Student: The target is the core-binding domain of tyrosine recombinase XerC from Neisseria meningitidis serogroup B: MGLDGLAAYLDAYLENIVREGKSEHTVAAYRRDLQELLALLEEMPSANPSNCTRGDFVQALRRLSGRGLGERTLARKLSSWRQYCVWLV

The starting antibody Fv, with heavy (HC) and light (LC) chains each numbered sequentially, is: VH: EVQLVQSGAEVKKPGSSVKVSCKASGGNFSVKAISWVRQAPGQGLEWMGGIDSIDDTANYAQKFQGRVTITADESTSTAYMELSSLRSEDTAVYYCARISTNVTGMLDSWGQGTLVTVSS VL: NFMLTQPHSVSESPGKTVTISCTRSSGRIKFMLVYWYQQRPGSAPTTVIYRNNNRPSGVPDRFSGSIDSSSNSASLTISGLKTEDEADYYCQSYDYIAYEWVFGGGTKLTVL

A model of the two together, with the target as the first chain:
Amino acid sequence: MGLDGLAAYLDAYLENIVREGKSEHTVAAYRRDLQELLALLEEMPSANPSNCTRGDFVQALRRLSGRGLGERTLARKLSSWRQYCVWLV
Amino acid sequence: EVQLVQSGAEVKKPGSSVKVSCKASGGNFSVKAISWVRQAPGQGLEWMGGIDSIDDTANYAQKFQGRVTITADESTSTAYMELSSLRSEDTAVYYCARISTNVTGMLDSWGQGTLVTVSS
Amino acid sequence: NFMLTQPHSVSESPGKTVTISCTRSSGRIKFMLVYWYQQRPGSAPTTVIYRNNNRPSGVPDRFSGSIDSSSNSASLTISGLKTEDEADYYCQSYDYIAYEWVFGGGTKLTVL
Repeated sequence: MGLDGLAAYLDAYLENIVREGKSEHTVAAYRRDLQELLALLEEMPSANPSNCTRGDFVQALRRLSGRGLGERTLARKLSSWRQYCVWLV
Repeated sequence: EVQLVQSGAEVKKPGSSVKVSCKASGGNFSVKAISWVRQAPGQGLEWMGGIDSIDDTANYAQKFQGRVTITADESTSTAYMELSSLRSEDTAVYYCARISTNVTGMLDSWGQGTLVTVSS
Repeated sequence: NFMLTQPHSVSESPGKTVTISCTRSSGRIKFMLVYWYQQRPGSAPTTVIYRNNNRPSGVPDRFSGSIDSSSNSASLTISGLKTEDEADYYCQSYDYIAYEWVFGGGTKLTVL
């Protein structure tokens, strides 16, 4: 799945979790986490629109962990990324 | 409708601090979802910082890091922005603004603005 | 970190259509959500477009937003211009790397 694919399905995914009954707060948190993932992947020299790898996600996580965020915040972001990737498959 | 009412205009000397308040009324929302934006005379809008209601984390524009502190008091429905080590270029109108919901992401309510003048 | 560049001023006659551009300096505009604000003289700003092309309740449908990947820009289009549209217009987006909201420099719209 490339970077364009990750971006293209984001709204459909968020609409799906709204239909599953997630709160507005949860949906907003997921949107922010997933938009941040896209931004991190776009800035990475190895990332390309046609093929994002597991290594790209690990590198994005490393950049994120260096920002001094709390453990709960990091866990939420990672969970959001994982859930979206599962949904895409 | 949510309404944001800011504290009155202030005149300050260089090197001092100012604390602007923003009181929310007329709705059910957290004052942690408040951003602070300033506008120097004849200039554009400039984001200063805000509290991220998702993470309860204060974020500040790099330009103001170390000089600005943004806090919220839910019991009085009031947000605050304090800017220290004031300089003449800090003369501006300071706005508070609310994010309606993070789903929309829009600033749906703005305070009336607070003029802070920094002069000798 | 990126900048959003807008023309300093634009003008057009009542009844005509104007487009105000907002160009991202680095990175791709198509991965962003763009917001547009109107500020009349002496007033606080108000939102006219959110998340690229959505209008808040009460904003006329003659206001529209779009994204152009080829020029790496967002646009605010105002059709059927009215004298009350004379204002400053700002684009805005979030920098997810710097954790900062970024405003464009603003565009003064004159309706002649």

All structures and binding effects here are model predictions, so experiments might show something different.

What does the first step, HC D55M, do?

Tutor: It ranks far worse. In CDR-H2, Asp55 forms a salt bridge with target Arg76. Methionine removes the charge, and the model finds no reliable pose, so blaming the lost bridge is only an inference.

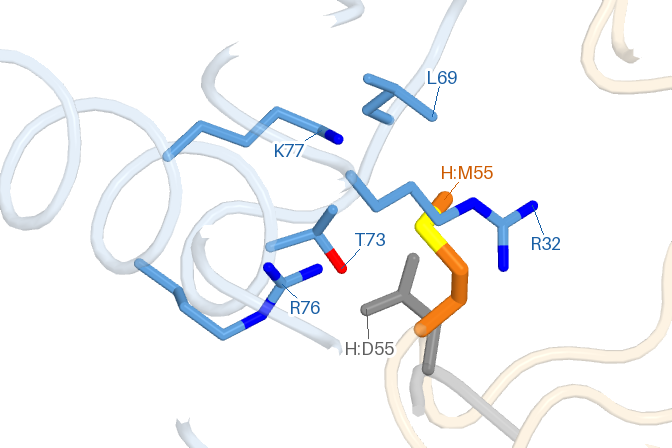
HC D55M near target Arg32, Arg76 and Lys77, with the old side chain gray, the new one orange and target residues blue. Throughout, dashed lines are the polar contacts of just the one model drawn; some don't hold up in repeat predictions, and the text doesn't count them.

Student: What about HC N102D + LC Y99E?

Tutor: The predicted effect is strongly negative. Asn102 in CDR-H3 only grazes target Ala28, whereas Tyr99 in CDR-L3 packs against and hydrogen-bonds to target Glu36 and Arg67. The variant cannot be placed confidently, and neither mutation can be singled out.

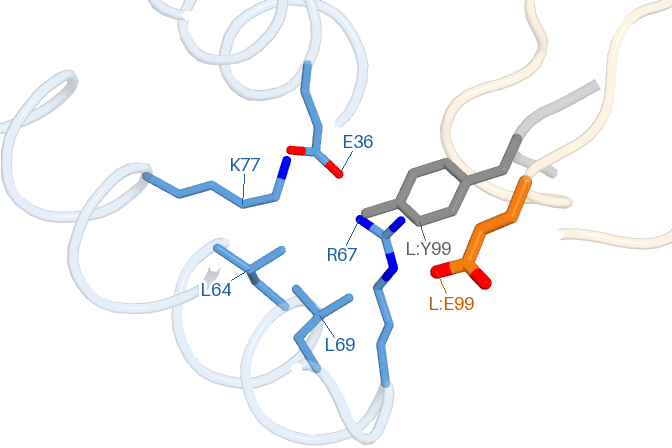
LC Y99E beside target Glu36 and Arg67.

Student: And LC I97K?

Tutor: By the model, it is much less likely to bind. Ile97 in CDR-L3 rests against target Ala39, Leu40 and Glu43, with a backbone hydrogen bond to Arg67. Lysine gives no dependable pose, perhaps because its charge suits this partly nonpolar patch poorly.

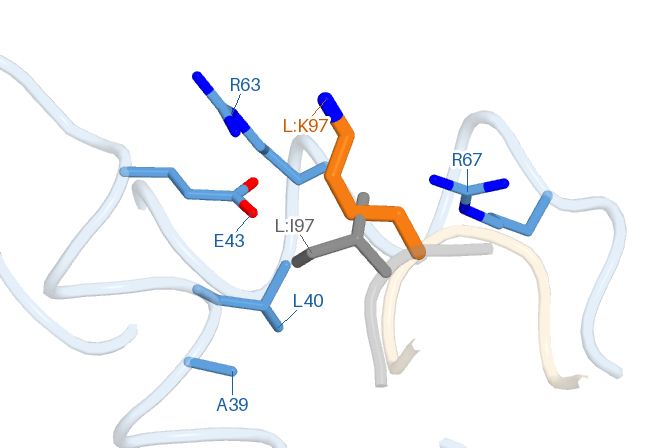
LC I97K with target Ala39, Leu40 and Glu43.

Student: How does LC Y99D fare?

Tutor: It ranks far worse, with its placement uncertain. Aspartate lacks the ring and reach of tyrosine, and probably brings negative charge near target Glu36.

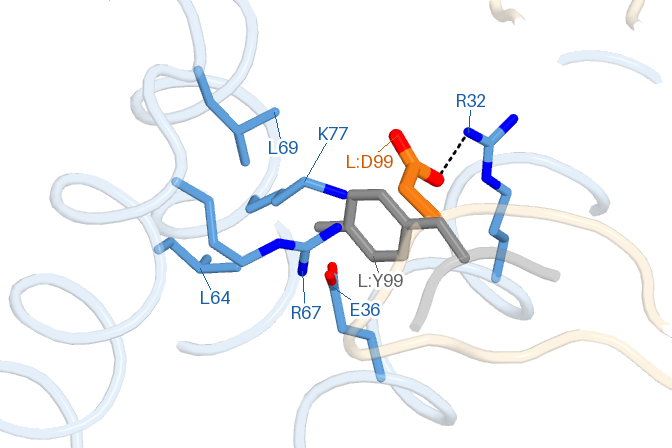
LC Y99D near target Glu36, Arg67 and Leu69.

Student: What happens with HC D52W + LC L33H?

Tutor: A much weaker binder is expected. Asp52 in CDR-H2 makes a salt bridge with target Arg32, and Leu33 in CDR-L1 lies against target Arg31. Tryptophan cannot keep that bridge, but with two mutations and no trustworthy pose, the cause stays open.

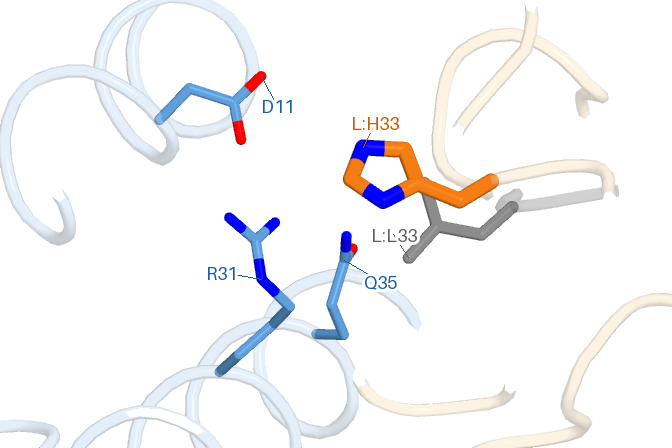
LC L33H with target Asp11, Arg31 and Gln35.

Student: What does HC S53I do?

Tutor: Its predicted effect is strongly negative, and no clear pose emerges. Ser53 in CDR-H2 hardly reaches target His25, so the contacts do not explain this result.

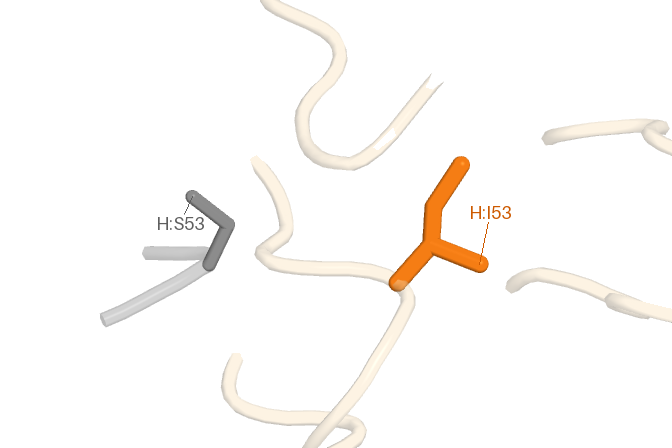
HC S53I, overlaid on the template's pose, with no target residue near enough to draw.

Student: And LC R28N + LC Y99E?

Tutor: The pair ranks far worse. Arg28 in CDR-L1 holds target Glu42 through a salt bridge and a backbone hydrogen bond. Both its charge and the LC Tyr99 ring disappear, and the complex is left unresolved. Either loss could matter.

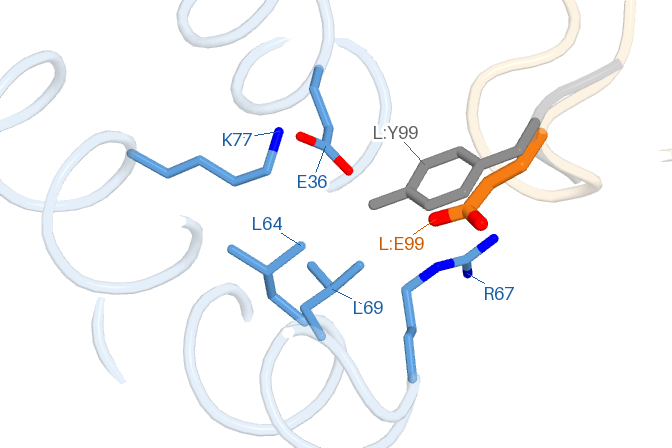
LC Y99E, overlaid on the template's pose, near target Glu36 and Arg67.

Student: How does LC I97L compare?

Tutor: It ranks about the same, so the template stays. Leucine keeps the packing against target Ala39, Leu40 and Glu43 without the backbone hydrogen bond to Arg67. That suggests the packing matters more than the bond.

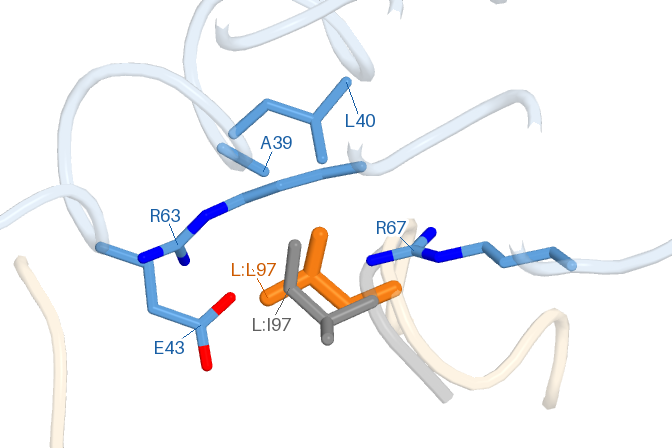
LC I97L beside target Ala39, Leu40, Glu43 and Arg67.

Student: What about HC D55W?

Tutor: Binding is much less likely, by the model, and the new contacts are uncertain. Like methionine, tryptophan cannot form the salt bridge to target Arg76, and apparently nothing compensates in this template.

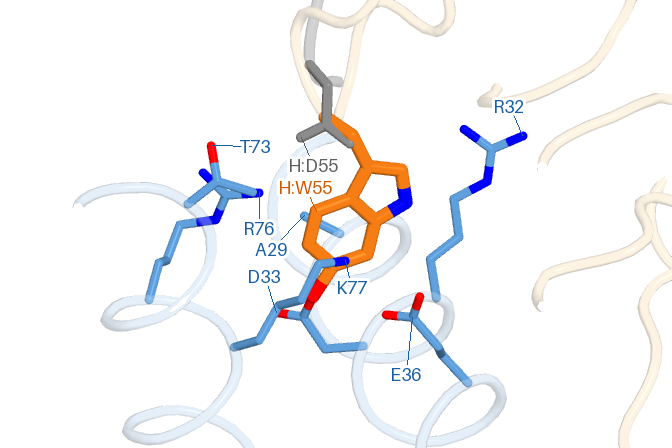
HC D55W among target Arg32, Thr73, Arg76 and Lys77.

Student: And LC Y99R?

Tutor: It ranks worse, without a convincing pose. Arginine might complement target Glu36 but repel target Arg67. Since aspartate also loses here, this mixed-charge site seems to prefer neutral tyrosine, which engages both.

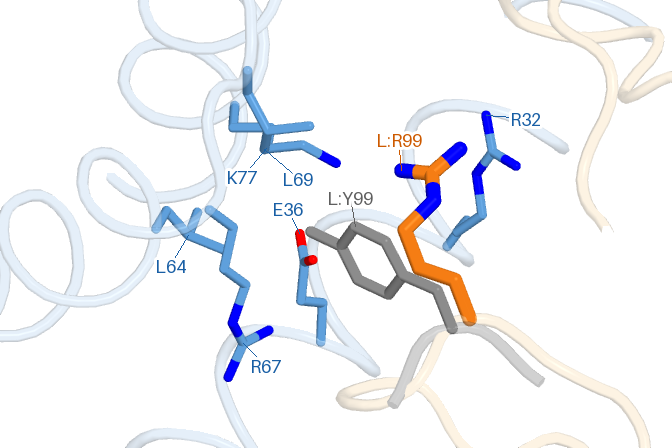
LC Y99R with target Glu36 and Arg67.

Student: What comes of LC F31R?

Tutor: It is expected to be a far weaker binder. Phe31 in CDR-L1 sits against target Leu3, Ala7 and Glu42. Arginine yields no reliable arrangement, plausibly because the nonpolar part of that patch favors a ring over a flexible, charged chain.

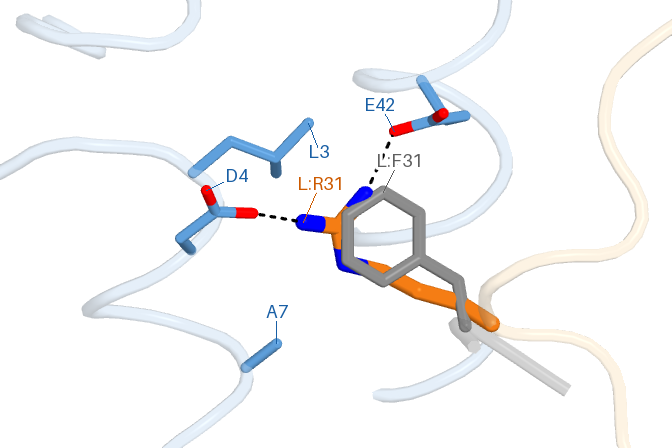
LC F31R near target Leu3, Asp4, Ala7 and Glu42.

Student: Where does LC I97V land?

Tutor: It ranks far worse, and its pose is unclear. Valine is one carbon smaller than isoleucine or leucine and may fail to span target Ala39, Leu40 and Glu43. Being hydrophobic seems insufficient here.

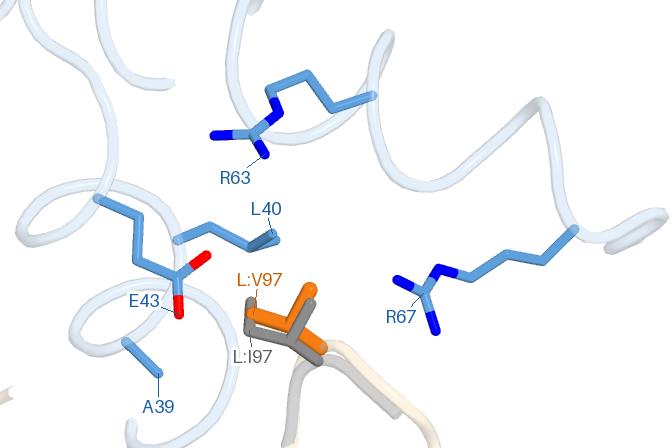
LC I97V beside target Ala39, Leu40 and Glu43.

Student: What about LC L33D?

Tutor: The predicted effect is strongly positive, and this becomes the template. Where leucine only leans on target Arg31, aspartate forms a salt bridge with it and a hydrogen bond to target Gln35, probably a better match for this polar spot. Elsewhere, HC Asn102 gains a hydrogen bond to target Glu24, while HC Thr104 and LC Phe31 gain packing against target Arg32 and Asp4, respectively.

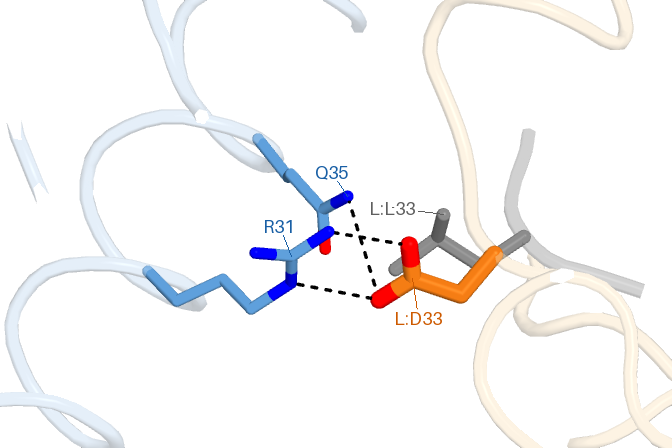
LC L33D with target Arg31 and Gln35.

Student: How does HC A33D + HC G105F do on that template?

Tutor: It ranks better, and both mutations carry forward. Position 33 in CDR-H1 has no stable target contact before or after. In CDR-H3, Gly105 has none either, but phenylalanine packs against target Arg32, and aromatic rings often pair well with arginine. Meanwhile, HC Ile54 trades packing at target Ala28 for a backbone hydrogen bond to target Arg76, and HC Asn102 loses its new hydrogen bond. The ring is a plausible contributor, but no step separates the two mutations.

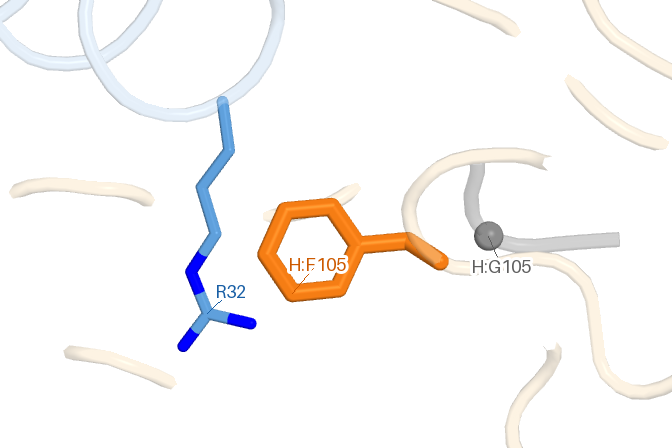
HC G105F beside target Arg32.

Student: And LC D33F?

Tutor: The model makes it much less likely to bind, so LC Asp33 stays. Phenylalanine touches target Leu10, Leu14, Arg31 and Gln35, but gives up the salt bridge and hydrogen bond. With leucine also ranking below aspartate, charge pairing appears to outweigh nonpolar contact here.

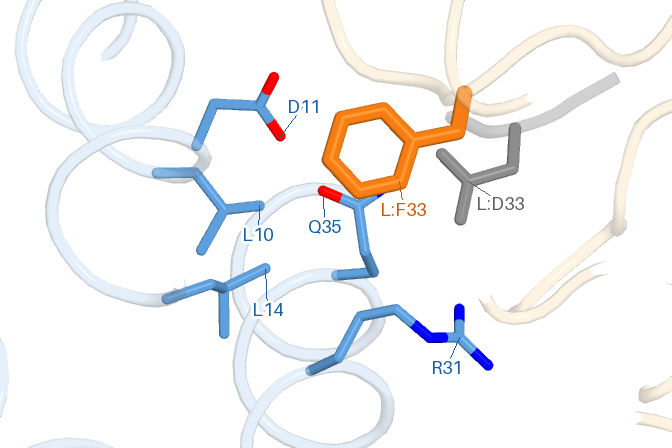
LC D33F among target Leu10, Leu14, Arg31 and Gln35.

Student: What does LC F31Y do?

Tutor: A stronger binder is expected, and the mutation joins the template. Tyrosine preserves the packing against target Leu3, Asp4, Ala7 and Glu42 and the backbone hydrogen bond to Gln35. It adds a hydrogen bond to target Asp4, so the gain may come from adding a hydroxyl while keeping the ring. Nearby, LC Arg28 loses a salt bridge to target Asp4 and settles against target Glu42 and Pro49.

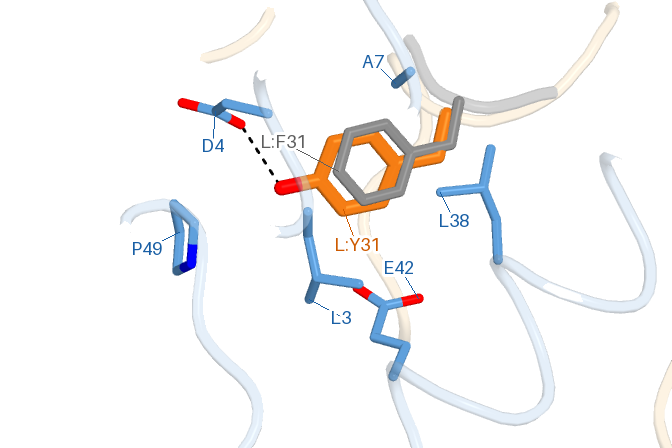
LC F31Y near target Leu3, Asp4, Ala7 and Glu42.

Student: How about HC D55Y?

Tutor: The predicted effect is roughly neutral, and the template is unchanged. By now, HC Asp55 forms salt bridges with target Arg32, Arg76 and Lys77, though it lies near the like charge of target Asp33. Tyrosine loses those bridges but packs against Arg32 and Lys77. Packing and relief from repulsion may compensate, so an acid is not essential here. The methionine and tryptophan steps use an earlier template, which limits comparison.

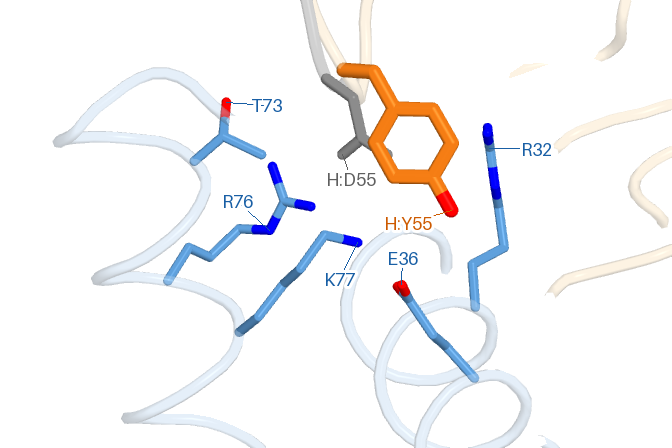
HC D55Y with target Arg32, Arg76 and Lys77.

Student: Which design ranks best overall?

Tutor: The one carrying HC A33D + HC G105F + LC F31Y + LC L33D. It ranks far better than the start, with a confidently predicted interface: VH: EVQLVQSGAEVKKPGSSVKVSCKASGGNFSVKDISWVRQAPGQGLEWMGGIDSIDDTANYAQKFQGRVTITADESTSTAYMELSSLRSEDTAVYYCARISTNVTFMLDSWGQGTLVTVSS VL: NFMLTQPHSVSESPGKTVTISCTRSSGRIKYMDVYWYQQRPGSAPTTVIYRNNNRPSGVPDRFSGSIDSSSNSASLTISGLKTEDEADYYCQSYDYIAYEWVFGGGTKLTVL

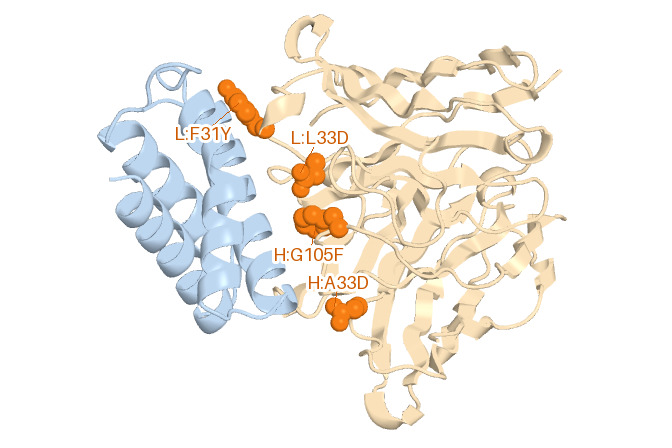
The final complex, with the target pale blue, the binder pale orange and side chains that differ from the start as orange spheres.

Student: What does this target want from a binder?

Tutor: The predictions favor acids facing its basic residues, most clearly LC Asp33 at target Arg31. HC Asp52 and HC Asp55 also form salt bridges, though tyrosine can replace the latter in the best design. HC Phe105 covers target Arg32, but is supported only together with HC Asp33.

They also favor tyrosines that both pack and hydrogen-bond, LC Tyr31 at target Asp4 and LC Tyr99 at target Glu36 and Arg67, plus isoleucine or leucine at LC 97. LC Arg28 and LC Lys30 supply positive charges for target Glu42 and Asp4.

They disfavor charge at LC 99, lysine or valine at LC 97, arginine at LC 31, nonpolar side chains at LC 33 and, in the starting design, isoleucine at HC 53 and methionine or tryptophan at HC 55.